# Mutating a minibinder against the flagellar protein FlgN

The target, FlgN from an unclassified Bacteriovorax (possibly a single domain): MKVFENIMQHLDLLEALTNASQGLLAAAQNGKVDLVDQIIDNRERLINIIRKVQTNVEEEIAKFDLKTVTPEHIQIFKTWSQEVNQIVYVNDKLDIETTEILTNQKEQTTQEIASVFKNRQSFKGYDLSNVKK

The starting minibinder, 84 residues long: MDEAERQIKIFEEEIEKLEKEVEDNPDDEELKEDLEFLKKKLKKVKKDNRYIKLIERIRKYKTFKGLGFPAFKLLKKKFGIDDD

The site was mostly helical. The binder's long second helix ran from the target's Phe117 and Arg120, past Ile40 and its acidic neighbors, to a hydrophobic patch around Ile61 and Phe77.

All structures were computer models, and effects on binding were predicted from them, not measured. Each mutant was made from, and compared with, the best design so far, called the template.

## F72K

The binder's Phe72, late in the second helix, only grazed the target's Ser81 and Asn85. What happened to predicted binding with F72K was that it stayed put, and so did the template. Lysine grazed the same pair, suggesting that the aromatic ring had contributed little.

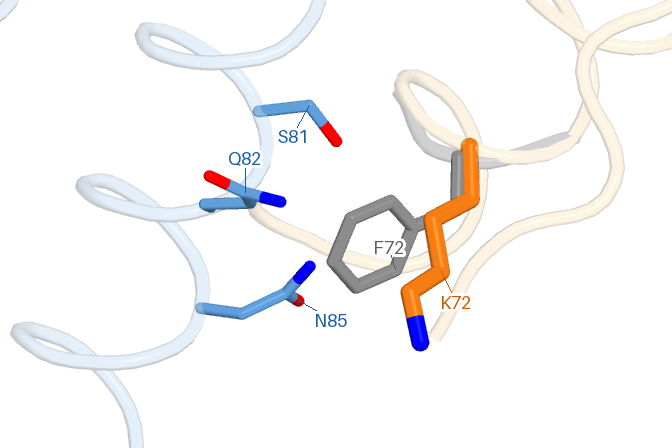
F72K near the target's Ser81, Gln82 and Asn85, with the old side chain in gray, the new in orange and target residues in blue. Dashes in these pictures mark polar contacts in a single prediction; the text goes by what most predictions agree on, which may be fewer bonds.

## L74F

Two positions along, the binder's Leu74 rested against the target's Glu58, Ile61 and Ala62. The L74F change was neutral for modelled binding and was set aside. Phenylalanine met the same partners, so the spot apparently accepted either hydrophobic shape.

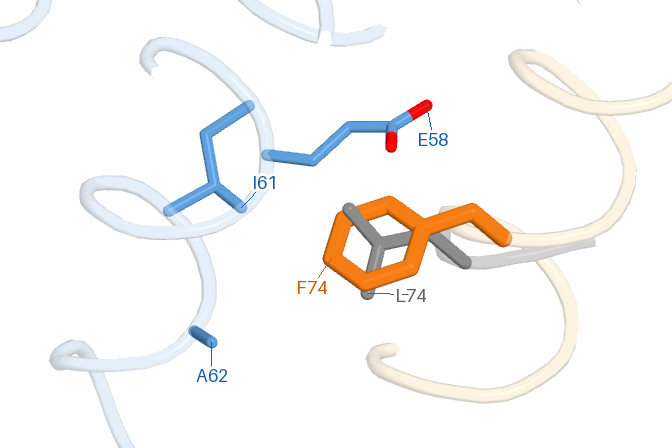
L74F beside the target's Glu58, Ile61 and Ala62.

## F37L

Early in the second helix, the binder's Phe37 lay against the target's Val116, Phe117, Arg120 and Leu128. F37L probably made no difference to binding, the prediction indicated, and was not kept. Leucine retained Val116 and Arg120 and reached Phe123, which may have offset losing the other two.

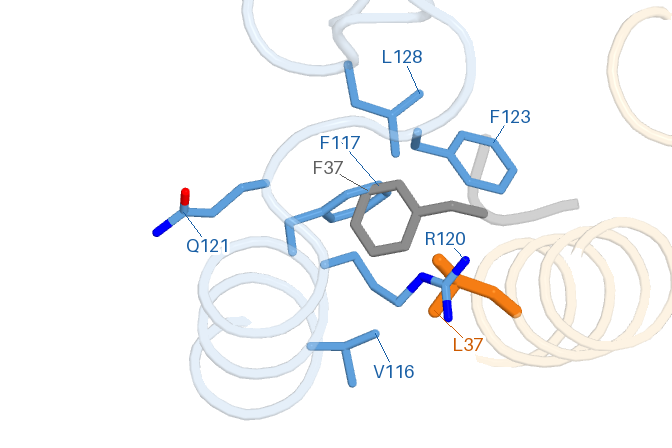
F37L among the target's Val116, Phe117, Arg120, Phe123 and Leu128.

## F37M

The same ring, with the same partners, was next replaced by flexible methionine. With F37M, predicted binding held level, leaving the template unchanged. Methionine touched only Val116, while the binder's Asp34 gained a salt bridge to the target's Arg120. The ring's broader contacts seemed dispensable.

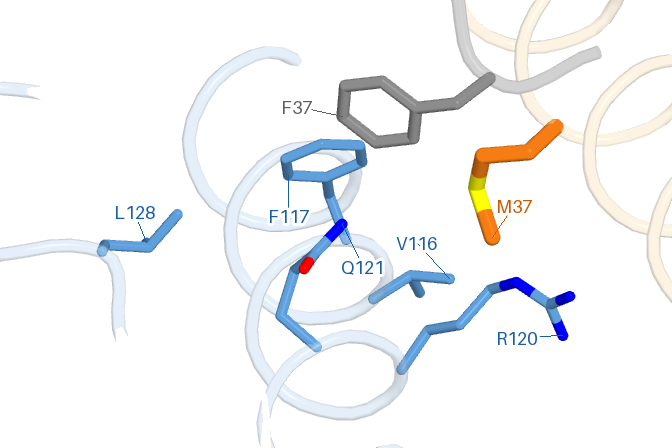
F37M with the target's Val116, Phe117, Arg120 and Leu128.

## P70G

The binder's Pro70, in the second helix, just brushed the target's Glu58. The P70G change was computed to be neutral for binding and was dropped. Glycine brushed Glu58 too. It allows far more backbone motion than proline, but this peripheral position appeared indifferent.

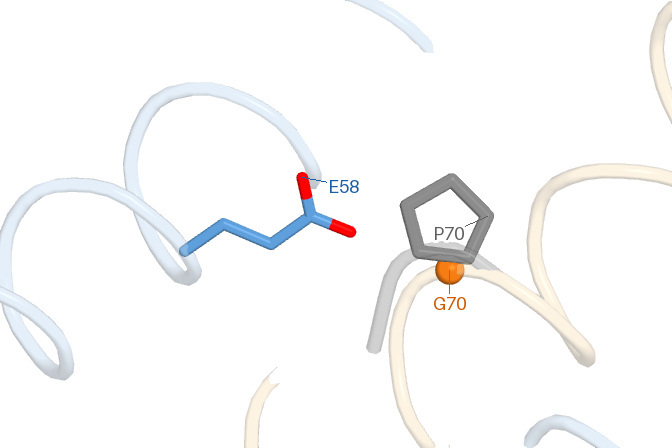
P70G near the target's Glu58.

## A71V

Next door, the binder's small Ala71 sat against the target's Trp80. A71V was predicted to improve binding, and this mutant became the template.

Valine kept Trp80 and also reached the target's Gln54 and Ser81, so its extra methyl groups probably filled space that alanine had left empty. Farther back, the binder's Tyr61 met the target's Arg51, and Thr63 gained packing on Val88 and a backbone hydrogen bond to Asp92.

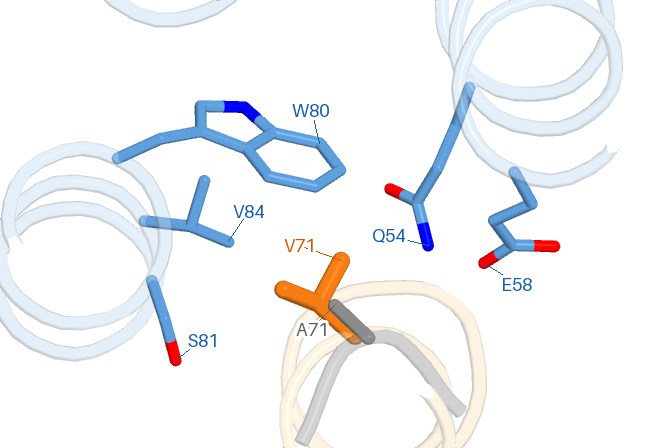
A71V among the target's Gln54, Trp80, Ser81 and Val84.

## V45S

The binder's Val45, in the second helix, had only a glancing contact with the target's Ile113. Expected binding stayed where it was with V45S, which was not adopted. Serine was equally marginal, so there was presumably little hydrophobic packing to lose.

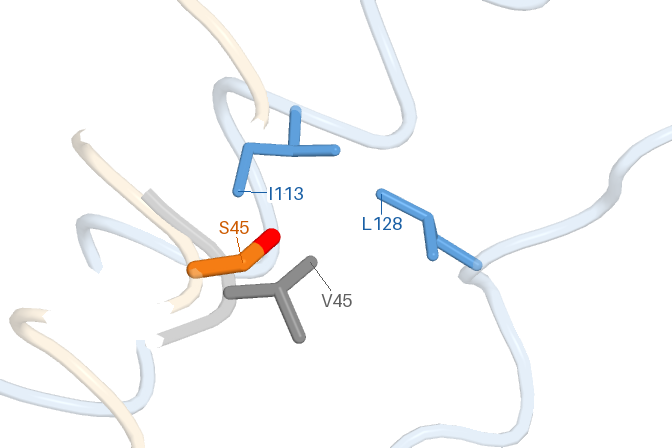
V45S near the target's Ile113 and Leu128.

## F37L with Val71 in place

In this template, the binder's Phe37 touched the target's Val116, Phe117 and Arg120. The F37L change was neutral for predicted binding, and phenylalanine stayed. Leucine kept Phe117 and Arg120, while the binder's Lys41 reached the target's Leu128 and Leu67 reached Val88. Again, a smaller nonpolar side chain seemed sufficient.

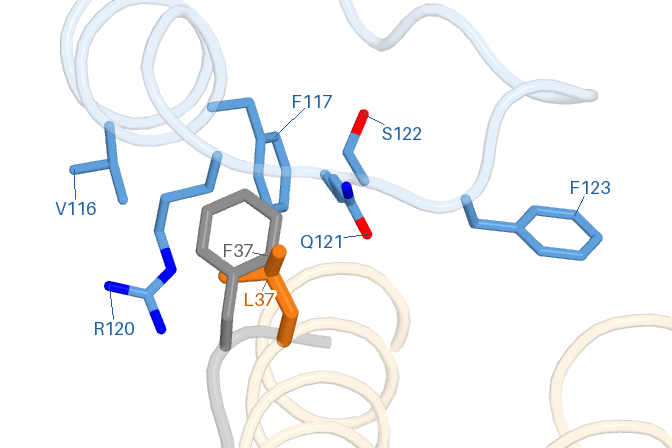
F37L beside the target's Val116, Phe117, Arg120 and Phe123.

## E33L

One helical turn earlier, the binder's Glu33 formed a salt bridge with the target's Arg120. According to the model, E33L probably left binding unchanged, and it was not carried forward. Leucine lay against the target's Phe123 instead, and the binder's Ile58 gained a backbone hydrogen bond to Arg43. These gains may have balanced the lost charge pair.

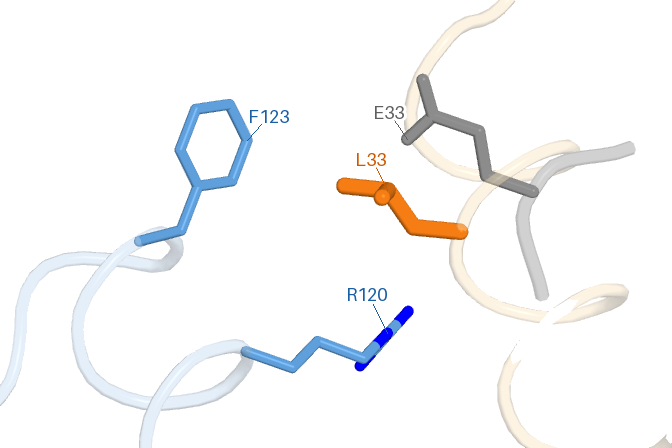
E33L with the target's Arg120 and Phe123.

## L54R

Midway along the second helix, the binder's Leu54 leaned on the target's Asp37 and Ile40. With L54R, predicted binding went up sharply, making this the new template.

Arginine kept Ile40 and formed salt bridges with the target's Asp41 and Glu44. It probably suited this mixed surface because its long hydrocarbon stem could cover the isoleucine while its positive tip met the acids.

The binder also shifted. In its first helix, Phe11 settled on the target's Thr110 and Ile113, and Glu14 on Phe117. In the second, Lys44 left the target's Ile113, and Arg50 left Val33 and Asp34. Some of the benefit may have come from this repositioning.

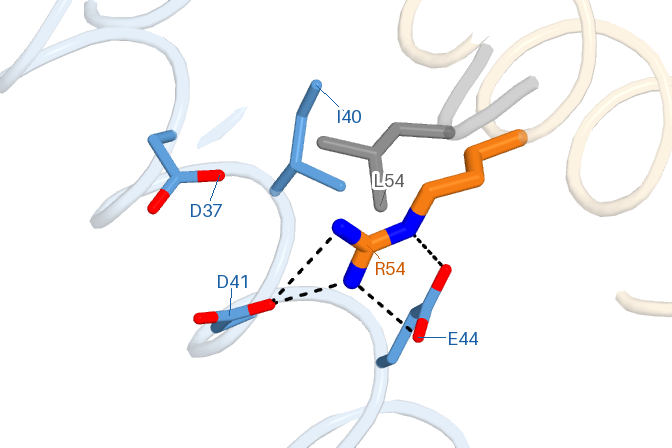
L54R by the target's Asp37, Ile40, Asp41 and Glu44, with the old binder overlaid on the new pose.

## R54N

The binder's Arg54, resting on the target's Ile40 and paired with Asp41 and Glu44, was then changed to asparagine. The R54N change hurt modelled binding badly, so arginine remained.

Asparagine touched Val36 and Ile40 and hydrogen-bonded to Asp37, but both salt bridges vanished. The binder moved, and its Phe11 and Glu14 lost their recent contacts. Like leucine, asparagine is uncharged and shorter than arginine, which suggests that the position needed reach and positive charge more than simple polarity.

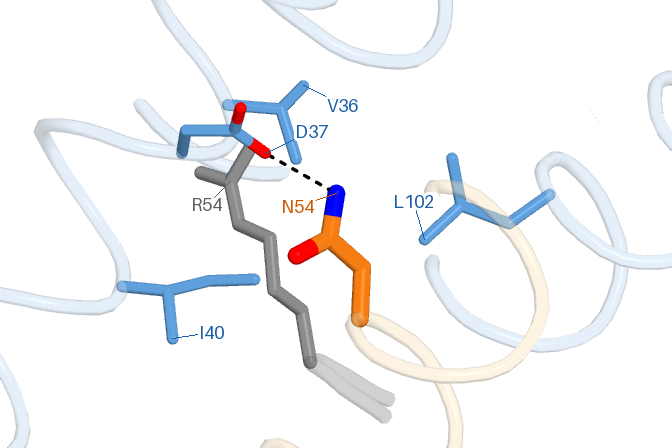
R54N near the target's Val36, Asp37, Ile40 and Leu102, with the old binder superimposed on the new pose.

## L18E

The binder's Leu18, in the first helix, lay against the target's Arg120. L18E was predicted to impair binding severely and was rejected.

Glutamate did form a salt bridge with Arg120, but the pose changed and the binder's Glu21 lost its own bridge to that residue. The binder's Phe11 also left the target's Thr110, and Glu14 left Phe117. Leucine's nonpolar packing had probably helped seat the helix in a way the new charge pair could not.

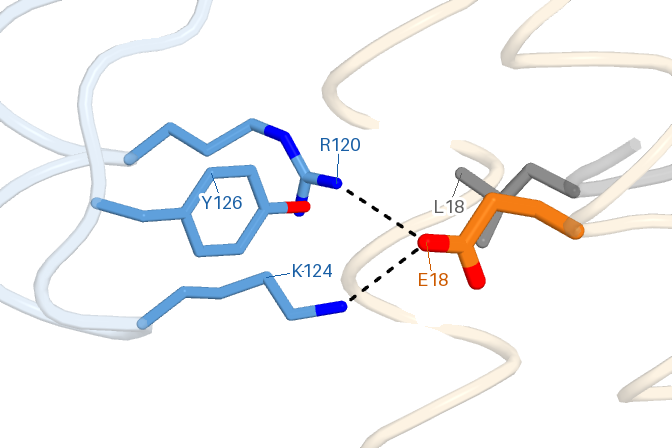
L18E near the target's Arg120, Lys124 and Tyr126, with the old binder overlaid on the new pose.

## E14R

A turn earlier, the binder's Glu14 packed against the target's Phe117. With E14R, computed binding fell steeply, and the template stood.

Arginine found no lasting partner. The binder shifted, and its Phe11 came away from the target's Thr110, Ile113 and Phe117. Repulsion from the target's nearby Arg120 was one possible cause, though the contacts did not establish it.

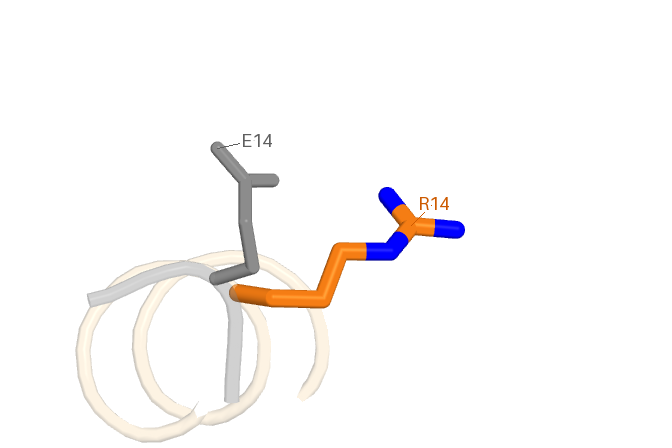
E14R with the old binder laid onto the new pose and no target residue near enough to draw.

## F11L, R59Y and K78R

This mutant combined F11L in the first helix with R59Y and K78R in the second. The binder's Phe11 had covered the target's Thr110, Ile113 and Phe117. Arg59 had paired with the target's Asp92 and touched Asp95 and Ile96. Lys78 had lain along the target's Ile61, Ala62, Phe64 and Leu66, hydrogen-bonding to the backbone of Ala62 and Phe64.

Together the changes greatly hurt predicted binding, and none was kept. The model could not place the binder reliably, so the new contacts were unknown. A smaller hydrophobe, a lost charge or a bulkier basic tip could each have contributed.

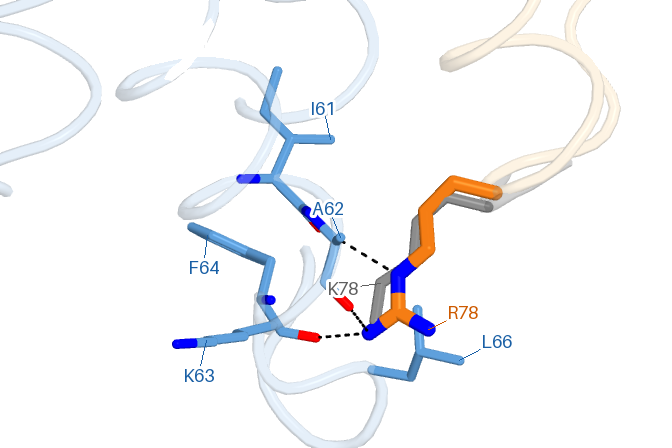
K78R beside the target's Ile61, Ala62, Phe64 and Leu66.

## L38V, R54H and V71K

L38V, R54H and V71K all lay in the second helix. The binder's Leu38 had contacted the target's Ile113, Val116 and Phe117. Arg54 had spanned the target's Ile40, Asp41 and Glu44, and Val71 had nestled against Gln54, Trp80 and Ser81.

The combination was expected to impair binding heavily and was discarded. No trustworthy arrangement of the complex emerged. Valine is shorter than leucine, histidine is mostly uncharged, and lysine brought a charge toward Trp80, but their effects could not be separated.

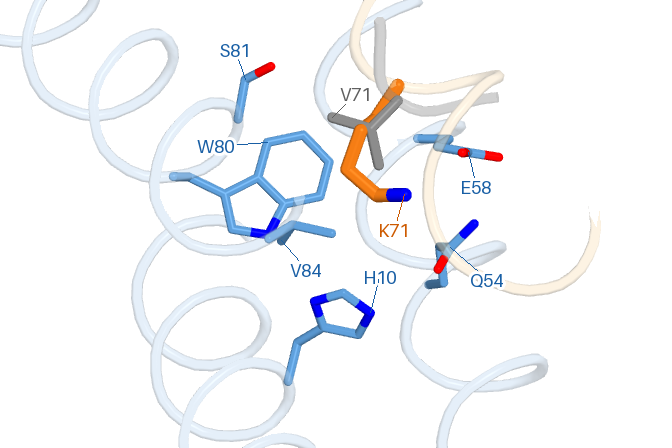
V71K among the target's Gln54, Glu58, Trp80, Ser81 and Val84.

## K62Y, F72K and L74F

K62Y, F72K and L74F fell in the later part of the second helix. The binder's Lys62 had touched the target's Ile47, Phe72 had skimmed Ser81, and Leu74 had rested on Glu58 and Ile61. With these mutations, predicted binding went up, and all three entered the template.

Tyr62 kept the target's Ile47 and spread over Val88, Asn91 and Asp92, hydrogen-bonding to Asp95 and to the backbone of Asn91 and Asp92. A ring tipped with a hydroxyl plausibly suited this partly polar surface. Lys72 met the target's Asn85, and Phe74 added Ala62. The binder's Gly66 and Gly68 also gained backbone hydrogen bonds to the target's Arg51 and Asn85, respectively.

F72K and L74F had each looked neutral in the starting design, but K62Y was never tested alone, so the gain could be assigned only to the set.

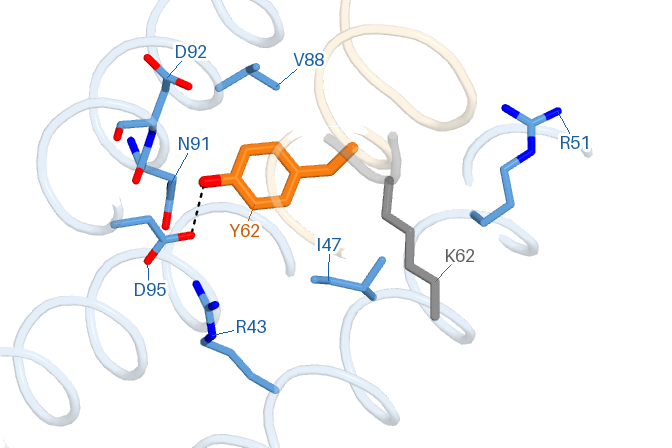
K62Y among the target's Ile47, Val88, Asn91, Asp92 and Asp95.

## I55Y

In the middle of the second helix, the binder's Ile55 sat among the target's Leu24, Ile40, Asp95 and Thr99. The I55Y change did great harm to modelled binding and was not retained.

Tyrosine kept Asp95 and Thr99 but lost both hydrophobic partners, and the binder's Val45 and Asn49 let go of the target's Lys106. The ring was probably too bulky for a recess that fitted isoleucine.

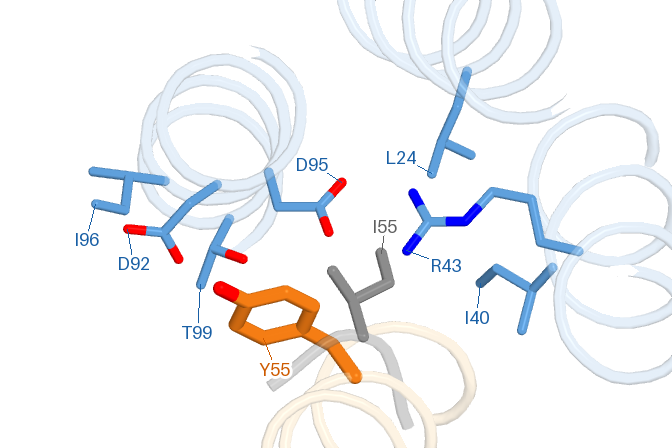
I55Y with the target's Leu24, Ile40, Asp95 and Thr99.

## K44M

The binder's Lys44, in the second helix, now made only slight contact with the target's Gln105 and Thr109. In the prediction, K44M probably made no difference to binding, and lysine stayed. Methionine merely skimmed Thr109, suggesting that neither charge nor hydrophobicity mattered much at this edge.

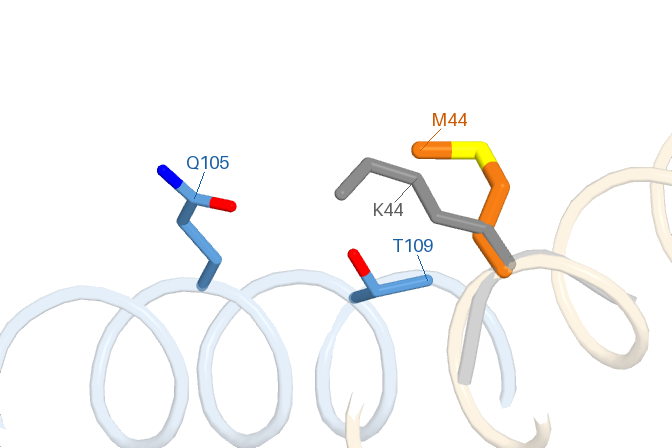
K44M near the target's Gln105 and Thr109.

## E21A

The binder's Glu21, in the first helix, formed salt bridges with the target's Arg120 and Lys124. Predicted binding stayed put with E21A, as did the template. Alanine made no persistent contact, so the bridges apparently added little, perhaps because water competes well for exposed charges.

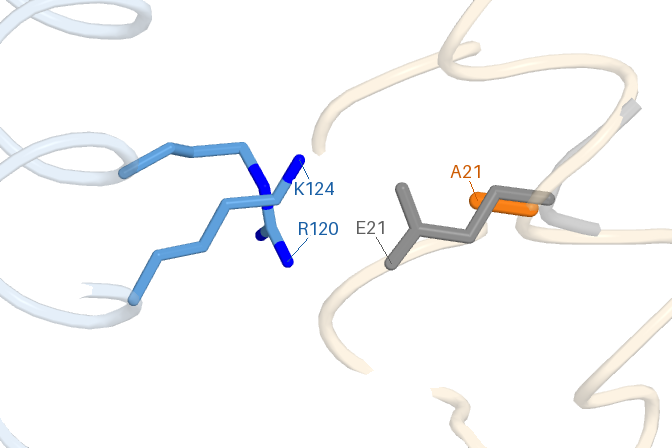
E21A with the target's Arg120 and Lys124.

## What the target wanted from a binder

The best design carried L54R, K62Y, A71V, F72K and L74F. It was predicted to bind far better than the starting design, through a confidently modelled interface.

Its sequence: MDEAERQIKIFEEEIEKLEKEVEDNPDDEELKEDLEFLKKKLKKVKKDNRYIKRIERIRKYYTFKGLGFPVKKFLKKKFGIDDD

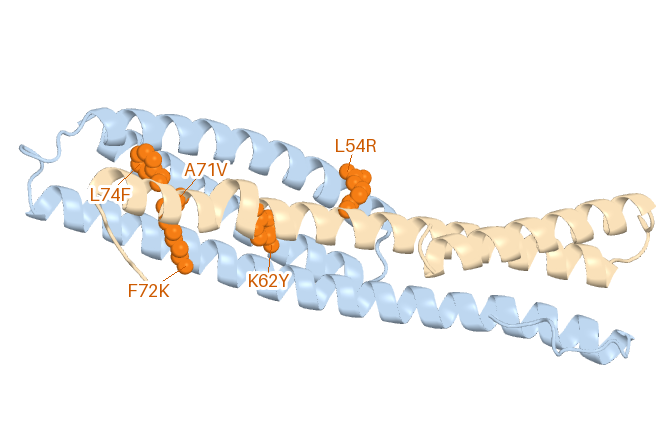
The final complex, with the target pale blue, the binder pale orange and the mutated side chains as orange spheres.

At the center, the predictions favored a long, positive side chain at binder position 54, facing the target's Ile40, Asp41 and Glu44, and a compact hydrophobe at 55, against Leu24 and Ile40. Farther along, they preferred valine to alanine at 71, beside the target's Trp80, and supported Tyr62 in company with Lys72 and Phe74. The binder's Leu75 and Phe79 covered the target's Ile61 and Phe77, though neither was varied.

At the other end, the favored pose laid the binder's Phe11, Glu14, Leu18 and Leu38 around the target's Phe117. Binder positions 21, 33, 37, 44, 45 and 70 tolerated the substitutions tried, although several were tested only before the pose shifted.

The predictions argued against a short, uncharged residue at 54, a bulky ring at 55, an acid at 18 and a charge reversal at 14. A salt bridge alone was a poor guide: the favored changes kept existing hydrophobic contacts and added to them.